A phenylalanine on a β-strand stood out at this site on the target, a CopC domain-containing protein from Sphingomonadaceae. Around it lay other aromatic and small side chains, with loops alongside. The binder was a nanobody, and both chains are numbered sequentially here, without an antibody numbering scheme. All structures and binding changes were predicted by computation, and none was observed in an experiment.

Target: MPAATELTYSFPGAGTIEREPVPFVQLGFGGAVDMVTVSIIEPDNTQTELYNAATDLVPMKTNAMFAITLPTSLDAPGNYRISYTITVPGKGTTAETKSGAFSFTIDLPRQPAADTPEQGKTSKAD

Starting nanobody: EVQLVESGGGLVQAGGSLRLSCVASGIISSGTLLAWYRQPPGNERDWVATIYRSYTVYADSVKGRFTVSRDNAKNTLYLQMNSLEPEDTATYYCWDNKYNIWGQGTLVTVSS

At the start, the binder's CDR1 and CDR2 met that phenylalanine, F24, while its framework residues Y37 and W47 rested against target M65, and its CDR3 reached target A67 and K61. Every mutation was made in the nanobody, on the running best at the time.

## Trial 1: positions 33, 97 and 100

The mutations were L33→E, N97→H and N100→R, and the predicted hold on the target became far looser. Binder L33 had rested against target F24, A67 and T69, with N97 against A67 and N100 against K61. The variant could not be placed reliably. A charge at the largely nonpolar patch under position 33 may have been costly, but no single mutation could be blamed.

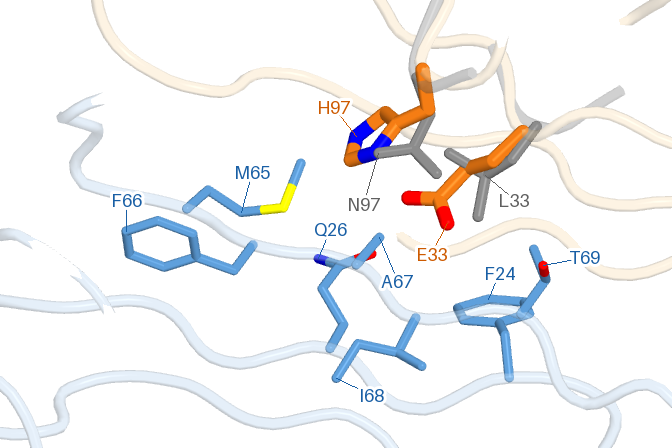
L33→E and N97→H overlaid on the earlier pose near target F24, A67 and T69, with old side chains gray, new ones orange and target residues blue. The close-ups each come from a single predicted structure, whose polar contacts are dashed; the text follows the consensus of the predictions, so the two can differ.

## Trial 2: position 57

The modelled grip of the V57→G variant loosened sharply. This CDR2 valine had touched the rings of target F11 and F24, and without it no dependable binding pose emerged. Glycine has no side chain, so it probably left those rings uncovered.

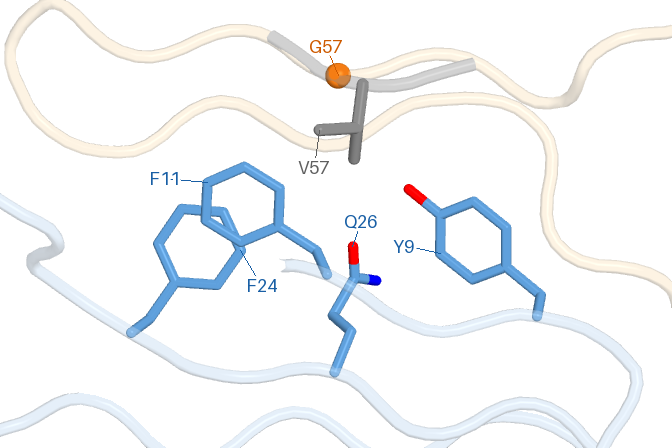
V57→G beside target F11 and F24.

## Trial 3: position 52

According to the prediction, Y52→E made the binder much worse at holding the target. The CDR2 tyrosine had covered target P23, F24 and T69, whereas the variant's placement was uncertain. A carboxylate there would likely shed water without finding a compensating charge.

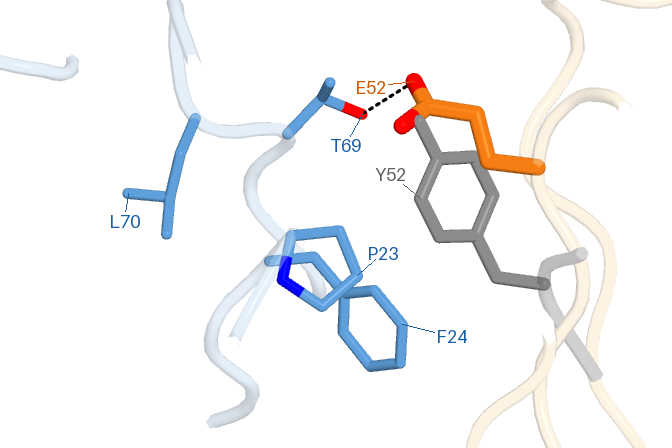
Y52→E near target P23, F24 and T69.

## Trial 4: position 52

Predicted affinity following Y52→L turned out about unchanged. Leucine met the same target P23, F24 and T69. The pose shifted, bringing binder T50 closer against target Q26 and binder Y55 against target F11 and F24. Nonpolar bulk apparently sufficed at position 52, with or without a ring. The starting design remained the running best.

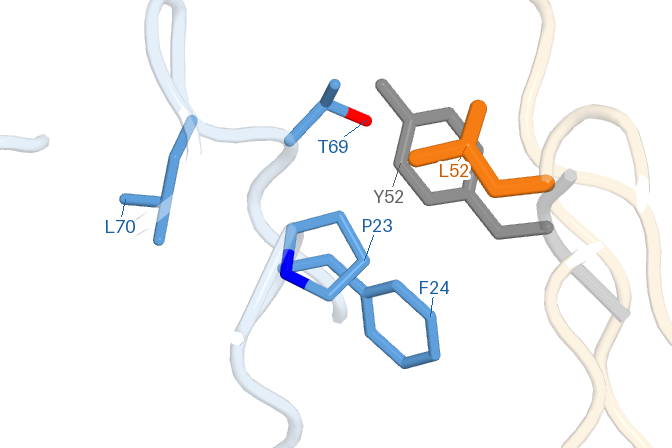
Y52→L with target P23, F24 and T69.

## Trial 5: position 57

The computed interaction of the V57→I variant gained strength over the running best. Isoleucine touched target F11 and F24, just as valine had. It keeps valine's branched shape and adds a carbon, which plausibly filled the space against the rings more fully. I57 was carried forward.

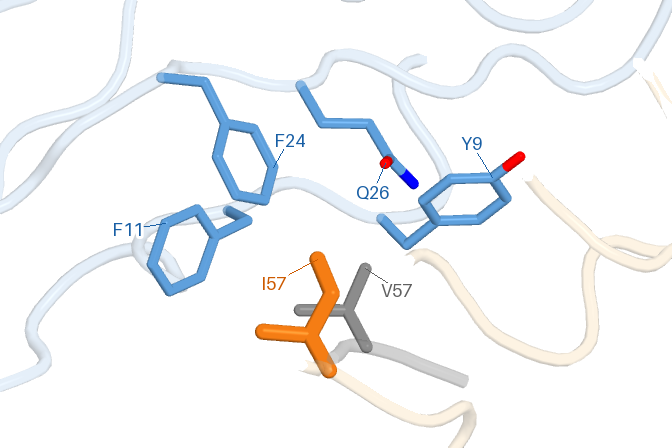
V57→I next to target F11 and F24.

## Trial 6: positions 33, 35 and 55

The mutations were L33→A, A35→L and Y55→I, and the expected hold became much looser. Binder L33 had met target F24, A67 and T69, A35 had grazed target M65, and Y55 now lay against target F11, P23 and F24. No trustworthy pose remained. Shrinking one side chain, enlarging another and removing a ring could each have spoiled the fit.

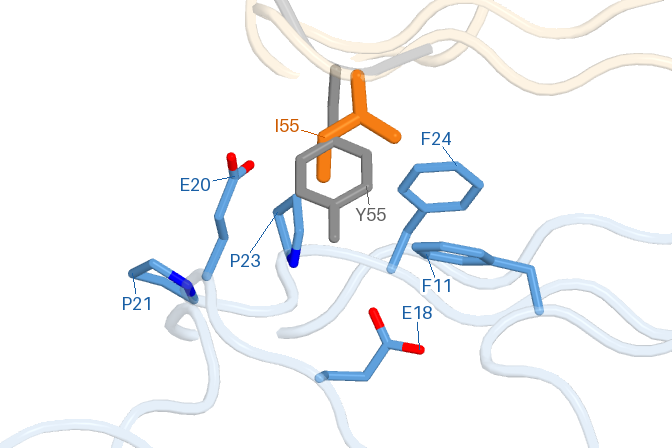
Y55→I near target F11, P23 and F24.

## Trial 7: positions 32, 33 and 57

The predicted grip of the variant with T32→G, L33→F and I57→G loosened greatly. Binder T32 had made no lasting contact, but L33 and I57 had both touched target F24. The new arrangement was uncertain. Glycine at 57 had already been damaging alone, so this trial said little about the other mutations.

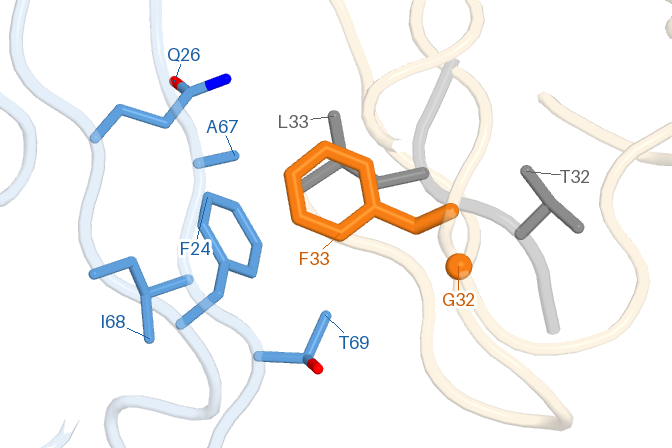
L33→F and T32→G near target F24, A67 and T69.

## Trial 8: position 57

In the model, I57→W made the binder far worse at holding the target. Isoleucine had fitted against target F11 and F24, but the tryptophan variant had no reliable placement. Read with the glycine result, this suggested a space of limited size, which needed filling but could not take a double ring.

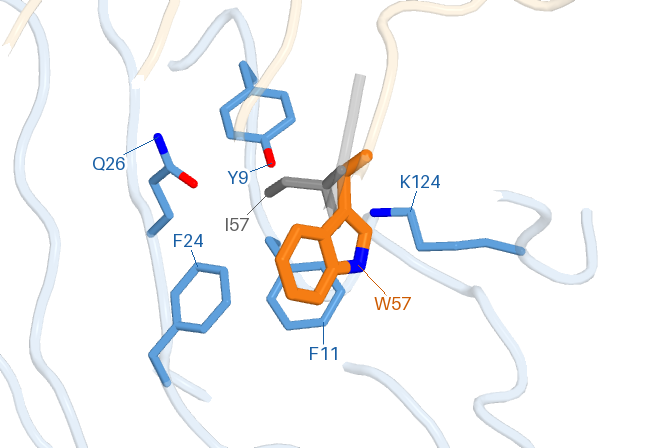
I57→W beside target Y9, F11 and F24.

## Trial 9: position 35

Computed affinity following A35→R turned out far lower. The small CDR1 alanine had only brushed target M65, and the variant could not be positioned with confidence. A long, charged arginine probably found too little room. A residue that makes little contact may still need to stay small.

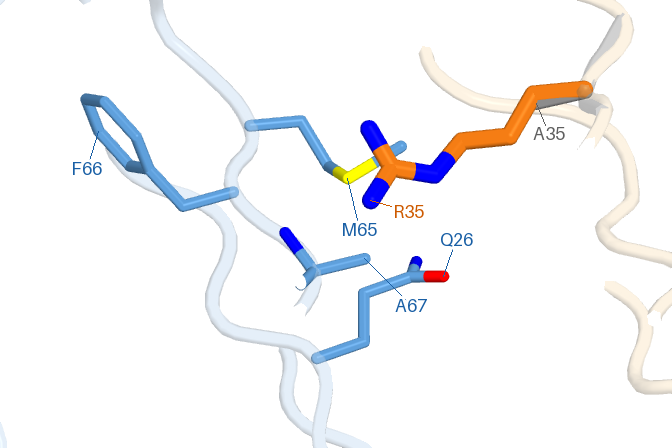
A35→R overlaid on the earlier pose, near target Q26, M65 and A67.

## Trial 10: position 100

The predicted interaction of the N100→Q variant gained a great deal of strength over the running best. In CDR3, asparagine had simply leaned on target K61. Glutamine touched target V58, M60 and K61, hydrogen-bonded to the backbone of K61, and also bonded to that residue through its own backbone. The extra methylene seemed to give the amide the reach this target loop required. Q100 joined I57 in the running best.

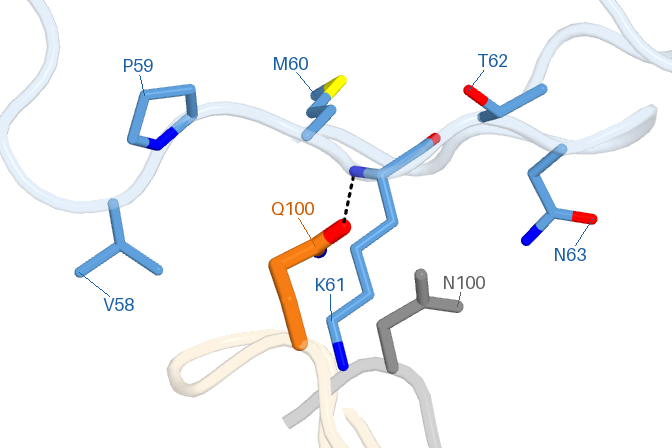
N100→Q at the target loop containing V58, M60 and K61.

## Trial 11: position 97

The mutation was N97→I, and the modelled hold became far looser. In the running best, this CDR3 asparagine both touched target A67 and hydrogen-bonded to its backbone. Isoleucine kept the touch but lost the bond, and elsewhere binder Y55 lost contact with target F11 and F24. The amide probably helped set the binder's position, something a hydrocarbon could not do in the same way.

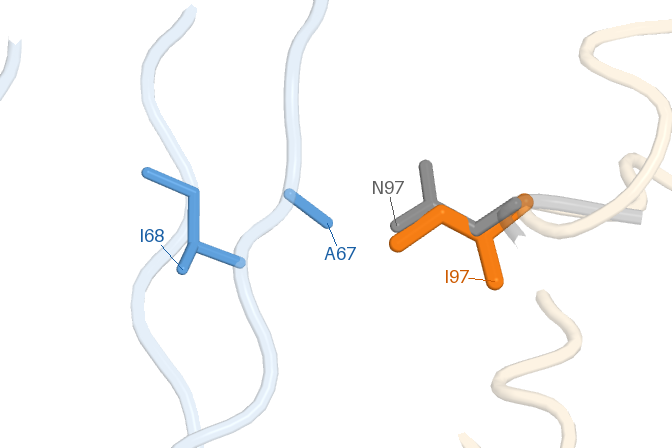
N97→I beside target A67 and I68.

## Trial 12: position 55

The expected grip of the Y55→F variant neither tightened nor loosened appreciably. Phenylalanine lay against target F11, P23 and F24, as the CDR2 tyrosine had, suggesting that the hydroxyl added little. Y55 stayed.

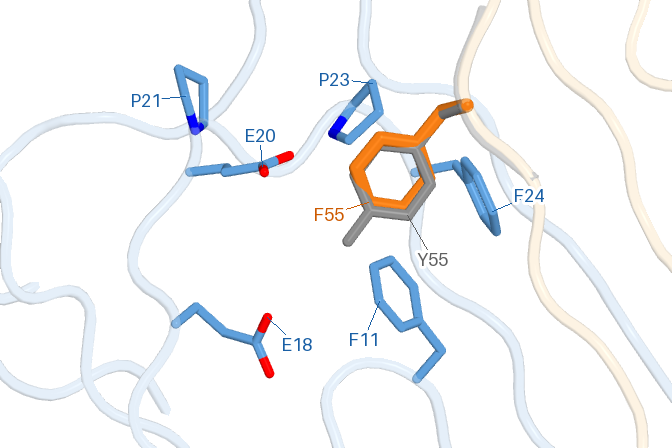
Y55→F with target F11, P23 and F24.

## Trial 13: positions 52, 98 and 99

According to the prediction, Y52→L, K98→A and Y99→R together made the binder better at holding the target. Leucine preserved the contacts with target P23, F24 and T69, while CDR3 positions 98 and 99 only skimmed target V58, before and after. The contacts did not explain the gain. Y52→L alone had been neutral in an earlier background, so no mutation could be credited separately. All three were carried forward.

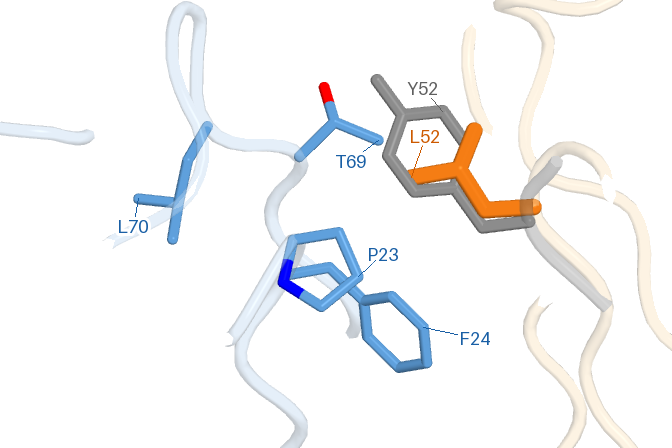
Y52→L alongside target P23, F24 and T69.

## Trial 14: position 55

Predicted affinity following Y55→F, now with L52 nearby, turned out essentially unchanged. Either ring covered target F11, P23 and F24. The hydroxyl thus looked dispensable in both backgrounds, and the running best kept its tyrosine.

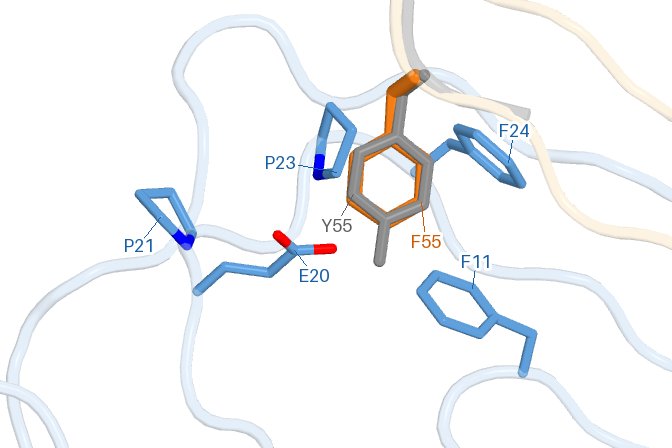
Y55→F beside target F11, P21, P23 and F24.

## Trial 15: position 33

The computed interaction of the L33→F variant lost a great deal of strength against the running best. Phenylalanine still touched target F24 and A67, but gave up leucine's contact with T69. Both side chains are hydrophobic, so shape was the likely problem: a flat, larger ring seemed unable to settle where branched leucine did.

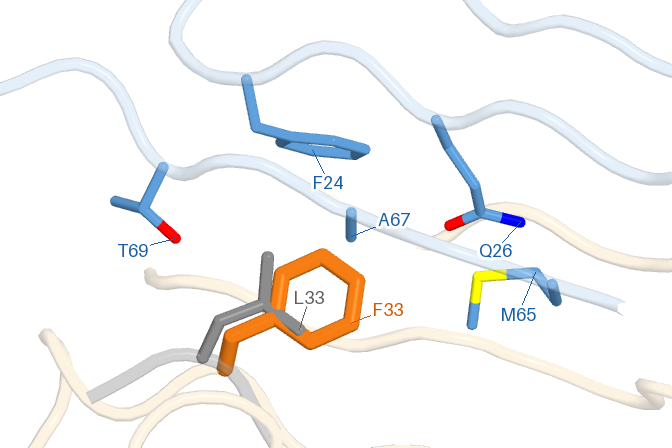
L33→F among target F24, A67 and T69.

## Trial 16: positions 57, 98 and 100

The mutations were I57→G, A98→K and Q100→N, and the predicted hold became much looser. They removed the side chain facing target F11 and F24, restored a lysine near target V58, and shortened the glutamine bonded to target K61. No dependable pose emerged. The loss agreed with earlier results at 57 and 100, though it could not be apportioned.

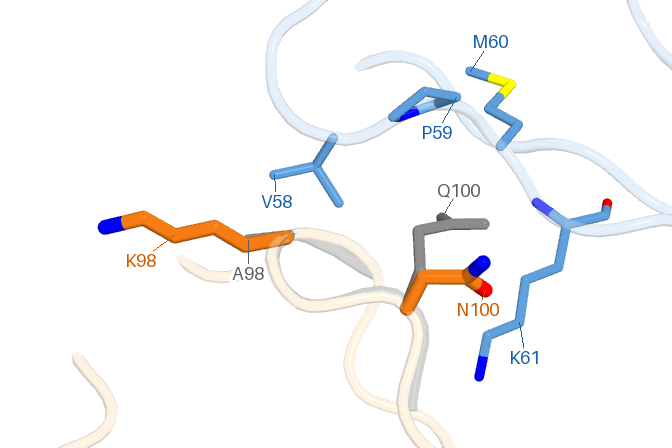
Q100→N and A98→K overlaid on the earlier pose, near target V58, M60 and K61.

## Trial 17: positions 33, 52 and 55

The modelled grip of the variant with L33→F, L52→K and Y55→T loosened severely. All three original side chains had touched target F24, and the variant's position was unresolved. L33→F had been harmful alone. Lysine and threonine may have added to the damage by bringing polar groups to a hydrophobic surface.

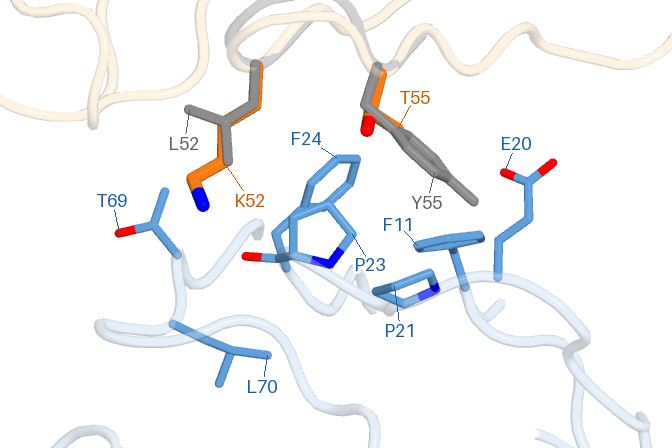
L52→K and Y55→T overlaid on the earlier pose, near target F11, P23, F24 and T69.

## Trial 18: position 55

By the prediction, Y55→P made the binder worse at holding the target. Proline still touched target F11, P23 and F24, and binder I57 even gained contact with target Y9, so the contacts alone did not account for the decline. Proline may have covered less surface than an aromatic ring, or constrained the CDR2 backbone. It was not kept.

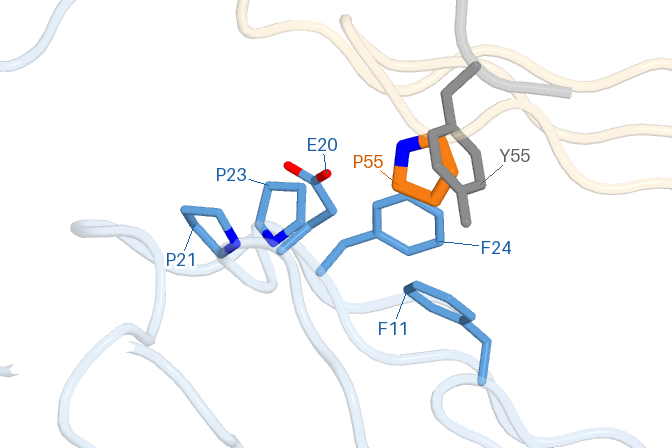
Y55→P near target F11, P23 and F24.

## What the predictions favored

The best design overall came from trial 13 and carried Y52→L, V57→I, K98→A, Y99→R and N100→Q. It had a confidently modelled interface and was predicted to bind far better than the start.

Final nanobody: EVQLVESGGGLVQAGGSLRLSCVASGIISSGTLLAWYRQPPGNERDWVATILRSYTIYADSVKGRFTVSRDNAKNTLYLQMNSLEPEDTATYYCWDNARQIWGQGTLVTVSS

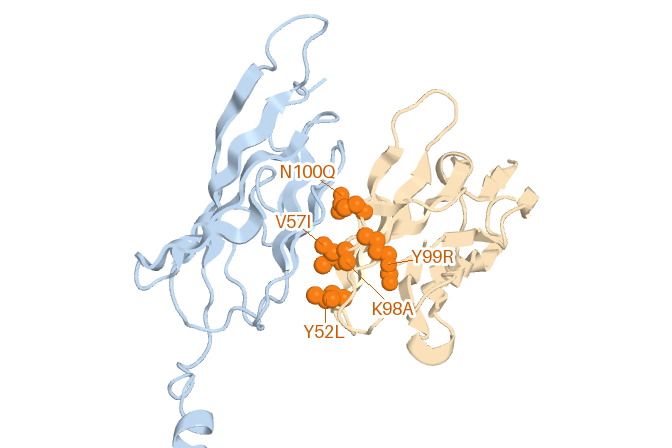
The whole final complex, with the target pale blue, the binder pale orange and the side chains that differ from the start as orange spheres.

Around target F24, the predictions favored well-fitted hydrophobic side chains on the binder: leucine at 33, leucine or tyrosine at 52, tyrosine or phenylalanine at 55, and isoleucine at 57. Toward target A67 and K61, they favored amides able to bond to the backbone, namely asparagine at 97 and glutamine at 100. Binder Y37, W47 and T50, never mutated, completed the interface, with Y37 hydrogen-bonding to target N63, W47 resting against target Y9, Q26 and M65, and T50 bonding to Q26.

The substitutions to avoid, by these predictions, were oversized rings at 33 or 57, glycine at 57, glutamate at 52, arginine in place of the small alanine at 35, proline at 55, and isoleucine in place of the amide at 97.